# Tuning a nanobody against a single-strand DNA-binding protein

The target is the single-strand DNA-binding protein of Rhodothermus profundi: MGQEHLQRTVNQVILLGRLAVLPERMSEEKGLPVCRMQLVTEEWTHDAAGALTTRTEHHVLQAEGALADFCLQRLVPGQQLYIEGVLRRNEQAAHGQPWPVVVHVQKLLVASWKTDIEAEDREPQ

The starting binder is a nanobody of 115 residues: EVQLVESGGGLVQAGESLRLSCAASGSISGIFSTGWYRQPPGKQREGVAAIVGGDDKLYAESVKGRFAISKANAKNTVYLQMNSLRPEDTAVYYCKVSKGAGSYWGQGTQVTVSS

The two are predicted to dock like this:
Amino acid sequence: MGQEHLQRTVNQVILLGRLAVLPERMSEEKGLPVCRMQLVTEEWTHDAAGALTTRTEHHVLQAEGALADFCLQRLVPGQQLYIEGVLRRNEQAAHGQPWPVVVHVQKLLVASWKTDIEAEDREPQ
Amino acid sequence: EVQLVESGGGLVQAGESLRLSCAASGSISGIFSTGWYRQPPGKQREGVAAIVGGDDKLYAESVKGRFAISKANAKNTVYLQMNSLRPEDTAVYYCKVSKGAGSYWGQGTQVTVSS
Repeated sequence: MGQEHLQRTVNQVILLGRLAVLPERMSEEKGLPVCRMQLVTEEWTHDAAGALTTRTEHHVLQAEGALADFCLQRLVPGQQLYIEGVLRRNEQAAHGQPWPVVVHVQKLLVASWKTDIEAEDREPQ
Repeated sequence: EVQLVESGGGLVQAGESLRLSCAASGSISGIFSTGWYRQPPGKQREGVAAIVGGDDKLYAESVKGRFAISKANAKNTVYLQMNSLRPEDTAVYYCKVSKGAGSYWGQGTQVTVSS
């Protein structure tokens, strides 16, 4: 965030999904915490026969600094997250990480409308 | 780990109703979708109904208007009300939940609809 717009290109990712596992603390540069997260997005559709099908995508996110600390301290699996970020080459690929590209998180909001299904449905007759 | 137990299956005549139940136990916090799937004899498992996101209910076209999915959070249980049953609804019905990076399935309950 704080970057000036010095060129005429676009690199932007927007995701709304759910945190799959606890945020993982990564090796950090001096003074800057780094965390890695896995976000799941689900797309539900009907196939040609009308049956329900789903496509599940896993997205690797990386946050740094104060945002990383927030994620490590506050986020739990299942929380719905709105993410804005940019695609970045994974500089950590040599550490056995299979993801050549990650989403570098610039904005993260915790959305609460999801599996906090606390209201009870009435049983159908 | 999430354990799922289906119940409520059985043999019924066409036009009758059944209600399936899926009770969840274990580490159930963080479940973000729950669904019912079925596997008809000799066919692939197919999605029937799901509750996703906050409270969005989705249905396969062949069951829309006849089946209703619901949940009772106090009991950690998801239901599938199946009305106006047809012989082609005959299948083993499975409950599935999505949590974390994985999915969990129940053992299945047989539903048989005779003509």

The site runs along the target's β-strands. At one end, the nanobody's CDR1 loop meets the charged target residues Arg18 and Glu42. Farther along, CDR2 and the nearby framework rest on the target's Trp44 and Leu52, and form backbone hydrogen bonds with its Gly50 and Leu52.

All structures and binding effects here are computed predictions, not laboratory measurements. Residues are numbered sequentially along each chain, not by an antibody scheme.

## 1. What do Phe32→Met and Gly53→Asp do together?

The binder's Phe32, in CDR1, lies against target Arg18 and Glu42, while Gly53, in CDR2, grazes target Trp113 and Lys114. With both mutations, the modelled interface improves, and the pair is kept.

The pose shifts: Met32 adds target Val40 and Thr41 to the old contacts, Asp53 forms a salt bridge with Arg18, and binder Glu61 leaves target His46. A flexible chain and a complementary charge may both help, though this step cannot separate them.

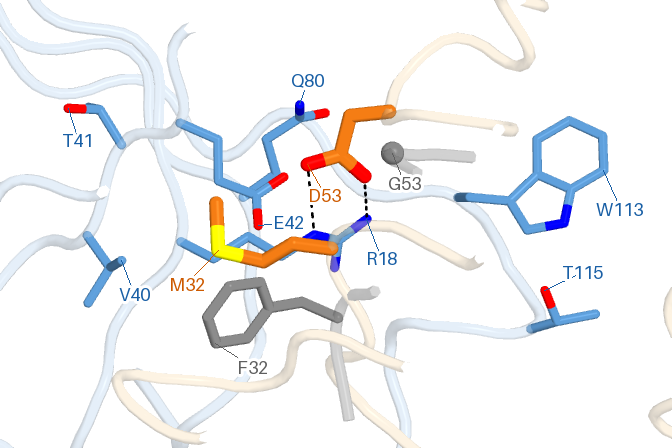
Phe32→Met and Gly53→Asp, with old side chains in gray, new ones in orange and target residues, including Arg18, Val40 and Glu42, in blue. Dashes in these pictures mark polar contacts in a single prediction; only those that persist from model to model count as bonds in the text.

## 2. How does Leu58→Gln fare?

Leu58, in the binder's CDR2, rests on target Trp44 and Leu52. The glutamine variant is predicted to bind far worse than the best design so far, so leucine stays. No reliable pose emerges, but a polar amide is plausibly a poor partner for two hydrophobic side chains.

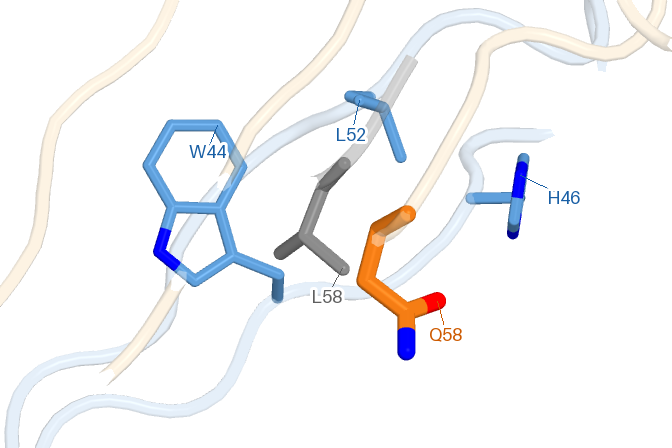
Leu58→Gln beside target Trp44, His46 and Leu52.

## 3. What comes of Ser27→Tyr?

Ser27, in CDR1, only brushes target Asp121. Predicted binding is essentially unchanged, and the mutation is not kept. The tyrosine finds no lasting partner, which may explain the result, although binder Gln81 picks up a contact with target Pro124.

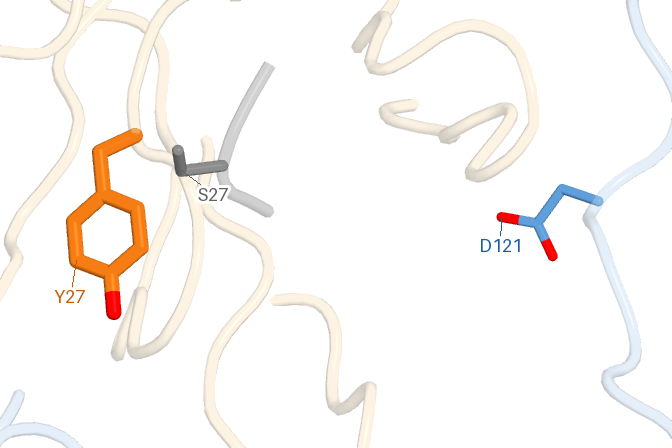
Ser27→Tyr with target Asp121.

## 4. What happens with Leu58→Val?

Here the leucine on target Trp44 and Leu52 becomes a shorter hydrophobic residue. The modelled interface deteriorates sharply, and the variant is dropped. There is no trustworthy pose to inspect, but the result suggests that hydrophobicity alone is not enough, and that reach or shape matters too.

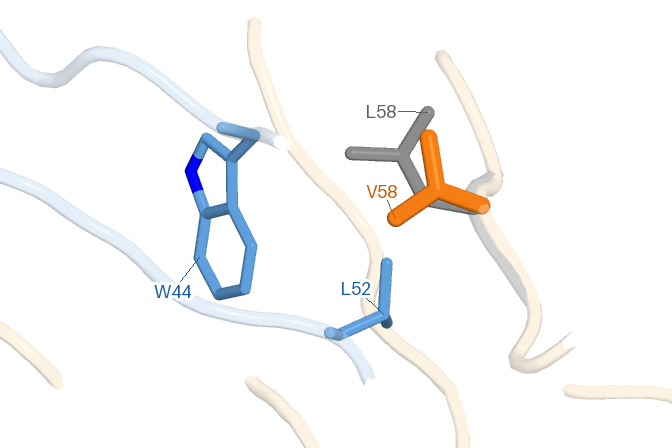
Leu58→Val laid onto the earlier design's pose, with target Trp44 and Leu52.

## 5. Where do Ser27→Thr and Leu58→Phe lead?

The binder's Ser27 skims target Asp121, and its Leu58 sits against target Trp44 and Leu52. The double mutant underperforms badly in silico and is set aside. It cannot be placed with confidence. A rigid ring may fit poorly where leucine sat, though the threonine could share the blame.

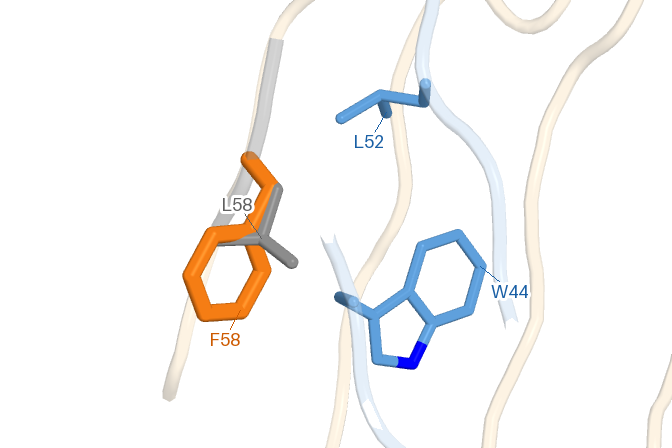
Leu58→Phe laid onto the earlier design's pose, beside target Trp44 and Leu52.

## 6. What is the effect of Ser33→Leu with Asp53→Phe?

Ser33, in CDR1, hydrogen-bonds to target Glu42 and touches Trp44, while binder Asp53 pairs with target Arg18. Replacing both is predicted to diminish binding, so neither mutation is kept. The new pose is uncertain, but these hydrophobic side chains can supply neither the hydrogen bond nor the salt bridge, a likely cost.

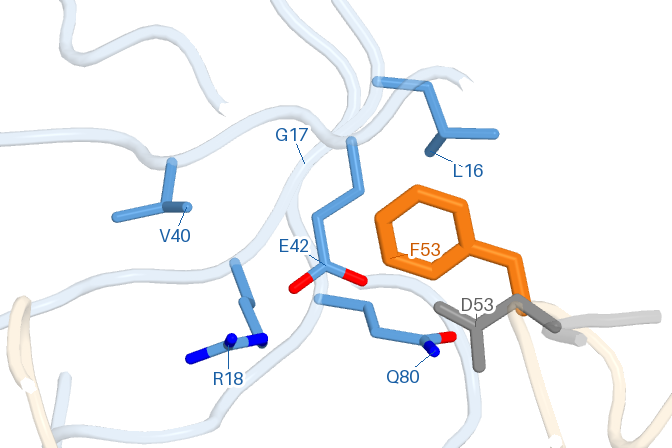
Asp53→Phe among target residues including Arg18, Val40 and Glu42.

## 7. Does Lys96→Leu make a difference?

Lys96, in CDR3, makes only glancing contact with target Thr54. The variant is predicted to bind far worse and is discarded. It has no dependable pose, and the faint original contact does not explain so large a loss.

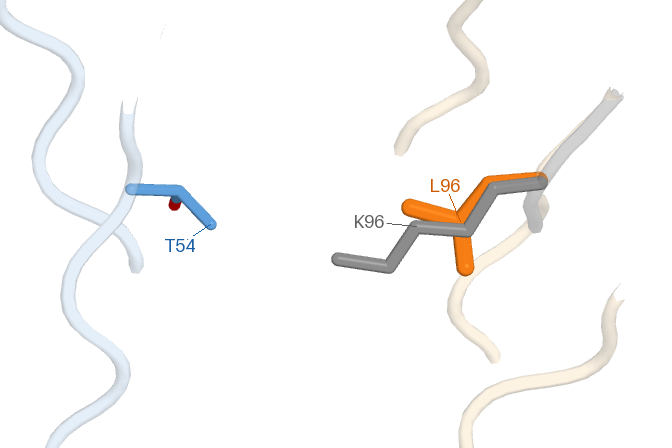
Lys96→Leu laid onto the earlier design's pose, near target Thr54.

## 8. What does the reversal Met32→Phe show?

The binder's Met32 covers target Arg18, Val40, Thr41 and Glu42. With phenylalanine back, the modelled interface deteriorates, so methionine stays. The pose shifts, and the ring reaches only Arg18 and Glu42. This isolates a benefit of Met32, whose flexible chain probably follows the strand surface more closely.

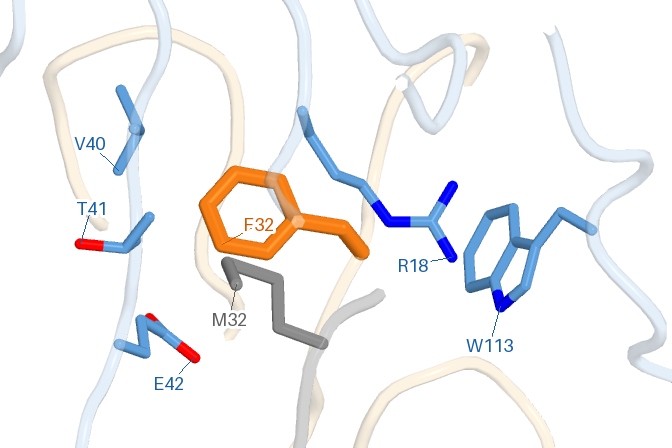
Met32→Phe with target Arg18, Val40, Thr41 and Glu42.

## 9. How does Ser29→Tyr play out?

Ser29, in CDR1, scarcely reaches target Glu118. Tyrosine is predicted to boost binding and joins the best design so far. In a shifted pose, it lies against target Gly78. Glycine leaves its backbone exposed, which may give the ring a flat place to rest.

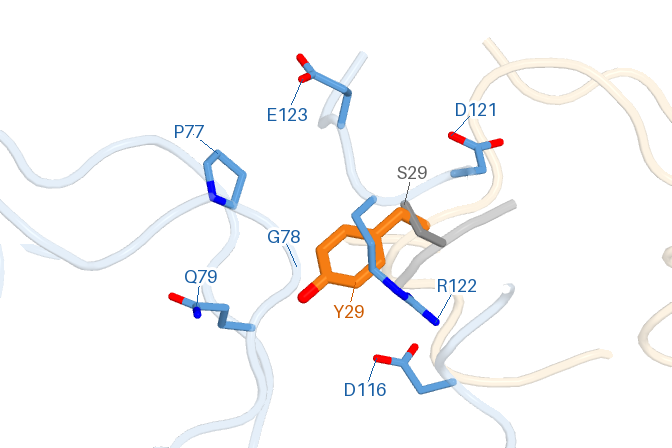
Ser29→Tyr with target residues including Pro77, Gly78 and Gln79.

## 10. What follows from Tyr29→Arg and Met32→Phe?

The binder's Tyr29 sits on target Gly78, and Met32 now contacts target Arg18, Val40 and Glu42. This pair underperforms by a wide margin in silico and is rejected.

As the pose moves, Arg29 merely grazes target Val76, and binder Ser33 loses its packing against target Trp44. Phe32 retains methionine's partners. The lost tyrosine contact probably adds to the cost already seen for phenylalanine.

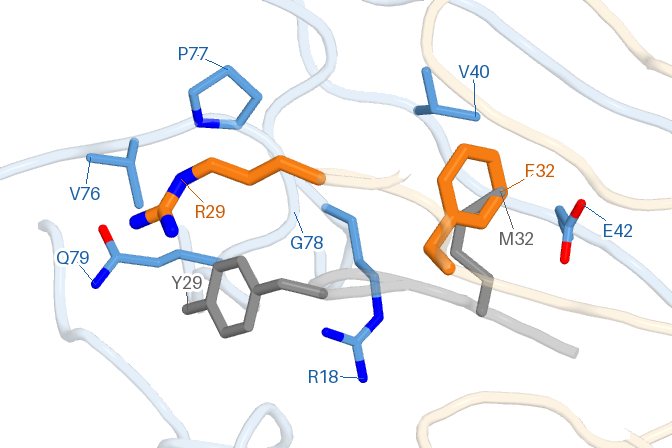
Tyr29→Arg and Met32→Phe with target residues including Arg18, Glu42, Val76 and Gly78.

## 11. What do Gly26→Val and Gly54→Arg change?

Gly26, in CDR1, has no stable target contact, and Gly54, in CDR2, brushes target Trp113. The variant is predicted to bind worse, so both glycines remain.

Val26 finds no partner, while Arg54 packs against target Glu120 and forms a salt bridge with it in a shifted pose. These contacts do not explain the loss. Perhaps one of the loops needs glycine's backbone freedom.

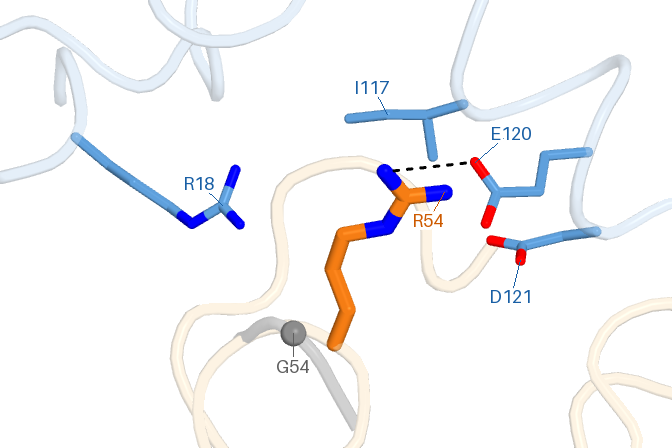
Gly54→Arg, with the old binder laid onto the new pose, near target Arg18, Ile117, Glu120 and Asp121.

## 12. What does the reversal Asp53→Gly reveal?

At this stage, the binder's Asp53 bridges to target Arg18 and leans on Trp113. The modelled interface deteriorates with glycine, and aspartate is retained. The pose shifts, leaving Gly53 without a steady contact. Asp53 therefore contributes on its own, probably through its charge pairing.

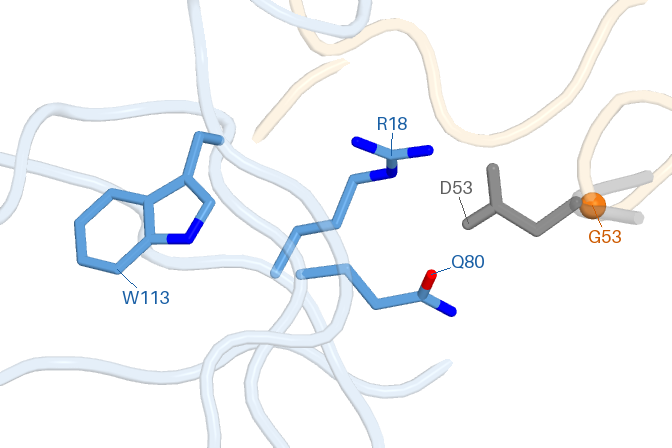
Asp53→Gly with target Arg18, Gln80 and Trp113.

## 13. How does the design respond to Gly100→Ala?

Gly100, in CDR3, lightly touches target Val40. The alanine variant outperforms the best design so far in silico and takes its place. The pose adjusts, and Ala100 nestles against target Arg18, Ala20 and Val40. Its methyl group likely fills a small gap and may also steady the loop.

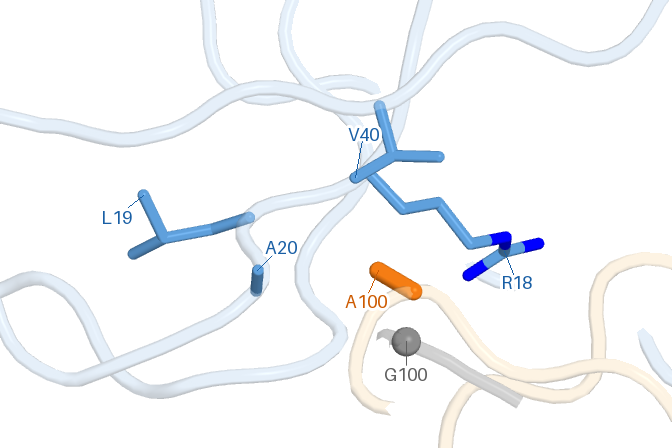
Gly100→Ala with target Arg18, Leu19, Ala20 and Val40.

## 14. What about Gly30→Arg with Ser33→Gln?

In CDR1, Gly30 skims target Arg18 and Gly78, while Ser33 bonds to target Glu42 and contacts Trp44. Together the mutations are predicted to diminish binding greatly, and both are dropped. No convincing pose results. Arg30 might be repelled by the target's Arg18, or glutamine might be too long for serine's place.

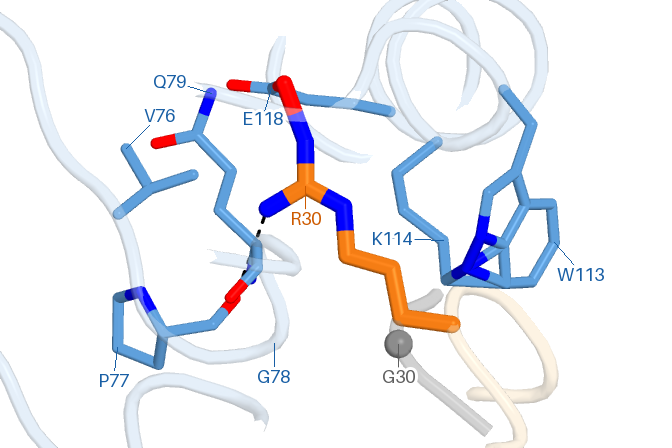
Gly30→Arg with target residues including Val76, Gly78 and Trp113.

## 15. Does Ile28→Thr matter?

Ile28, in CDR1, has no persistent contact with the target. The variant performs about equally in silico, and isoleucine stays. Threonine makes no steady contact either, consistent with a side chain outside the interface.

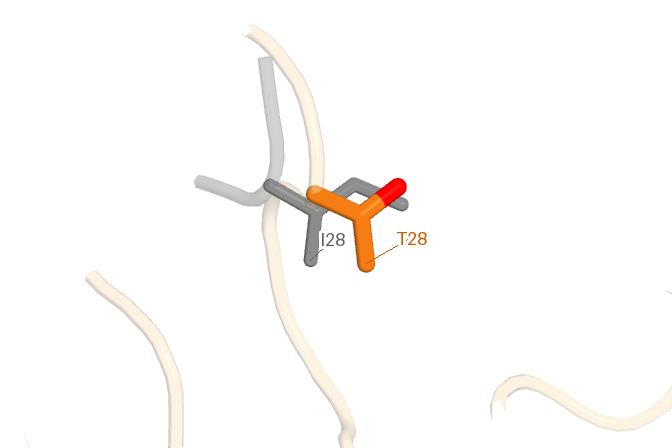
Ile28→Thr, with no target residue close enough to draw.

## 16. What does Ile31→Asp bring?

Ile31, also in CDR1, just reaches target Arg18. With aspartate, the design is predicted to bind worse, and the mutation is not kept. Asp31 still only grazes Arg18, forming no salt bridge, while binder Tyr29 loses its contact with target Gly78. The new charge may unsettle the loop.

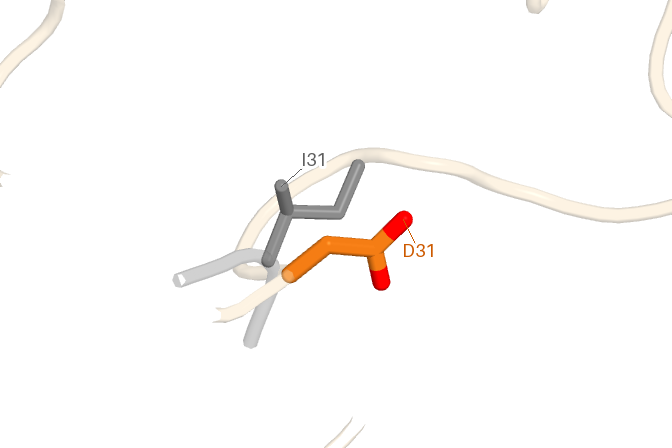
Ile31→Asp, with no target residue near enough to be shown.

## 17. How does Leu58→Ala compare?

The binder's Leu58 still spans target Trp44 and Leu52. Alanine underperforms in silico, so leucine remains. Ala58 touches Leu52 but no longer Trp44, presumably because it is too short. Binder Tyr37 gains a contact with Trp44, apparently without making up the difference.

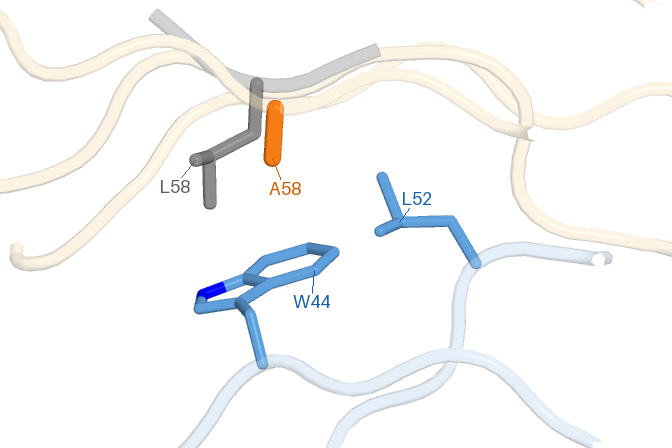
Leu58→Ala beside target Trp44 and Leu52.

## 18. What results from Leu58→Val with Ser98→Val?

Leu58 lies on target Trp44 and Leu52, and Ser98, in CDR3, hydrogen-bonds to target Glu42. The modelled interface deteriorates, and neither mutation is carried forward.

Val58 keeps both partners, but Val98 only brushes Glu42, and binder Met32 loses its contact with that glutamate. The missing hydrogen bond is a plausible cause, although valine at position 58 is costly by itself in step 4.

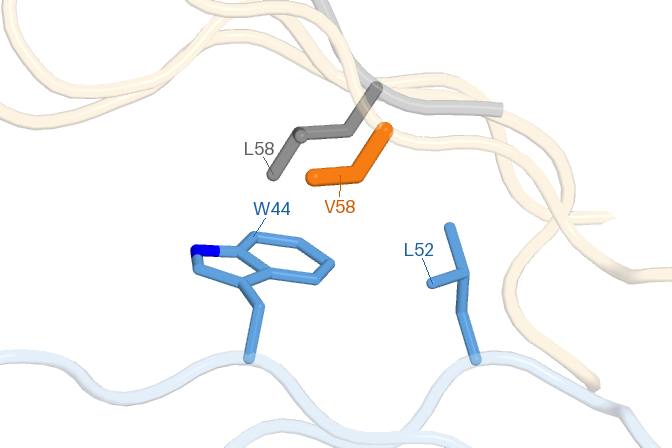
Leu58→Val beside target Trp44 and Leu52.

## What this target wants from a binder

The best design overall comes from step 13 and carries Ser29→Tyr, Phe32→Met, Gly53→Asp and Gly100→Ala. It is predicted to bind far better than the starting nanobody, with moderate confidence in the modelled interface.

Its sequence is: EVQLVESGGGLVQAGESLRLSCAASGSIYGIMSTGWYRQPPGKQREGVAAIVDGDDKLYAESVKGRFAISKANAKNTVYLQMNSLRPEDTAVYYCKVSKAAGSYWGQGTQVTVSS

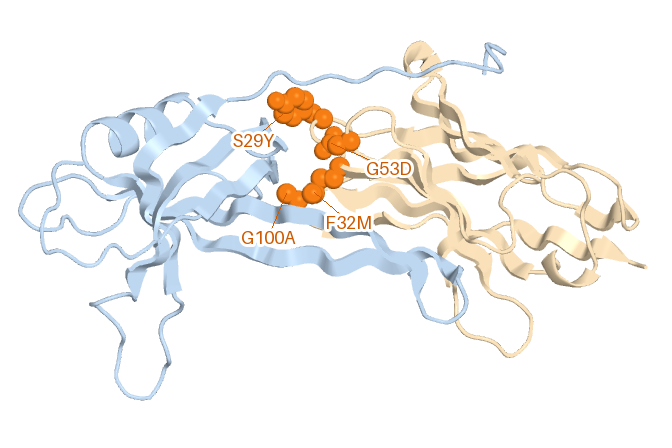
The final complex, with the target in pale blue, the binder in pale orange and side chains that differ from the start as orange spheres.

Around the target's Arg18, Val40 and Glu42, the predictions favor close packing combined with matched polar groups. On the binder, that means a flexible methionine at 32, a small alanine at 100 and an aspartate at 53 to pair with Arg18. Serines at 33 and 98 hydrogen-bond to Glu42, though neither is tested alone. A tyrosine at 29 extends the interface to target Gly78.

At the target's Trp44 and Leu52, the predictions favor leucine at binder position 58 over every alternative tried. The binder's Ala50 and Val52 add packing, while the backbones of its Gly47, Tyr59 and Glu61 supply hydrogen bonds.

The predictions argue against shortening Leu58 or making it polar, replacing Lys96 with leucine, and putting aspartate at 31. Variants that add arginine at 29, 30 or 54 also lose ground, though each carries a second mutation. Even a new salt bridge does not guarantee better predicted binding, so each contact has to be judged with the rest of the interface.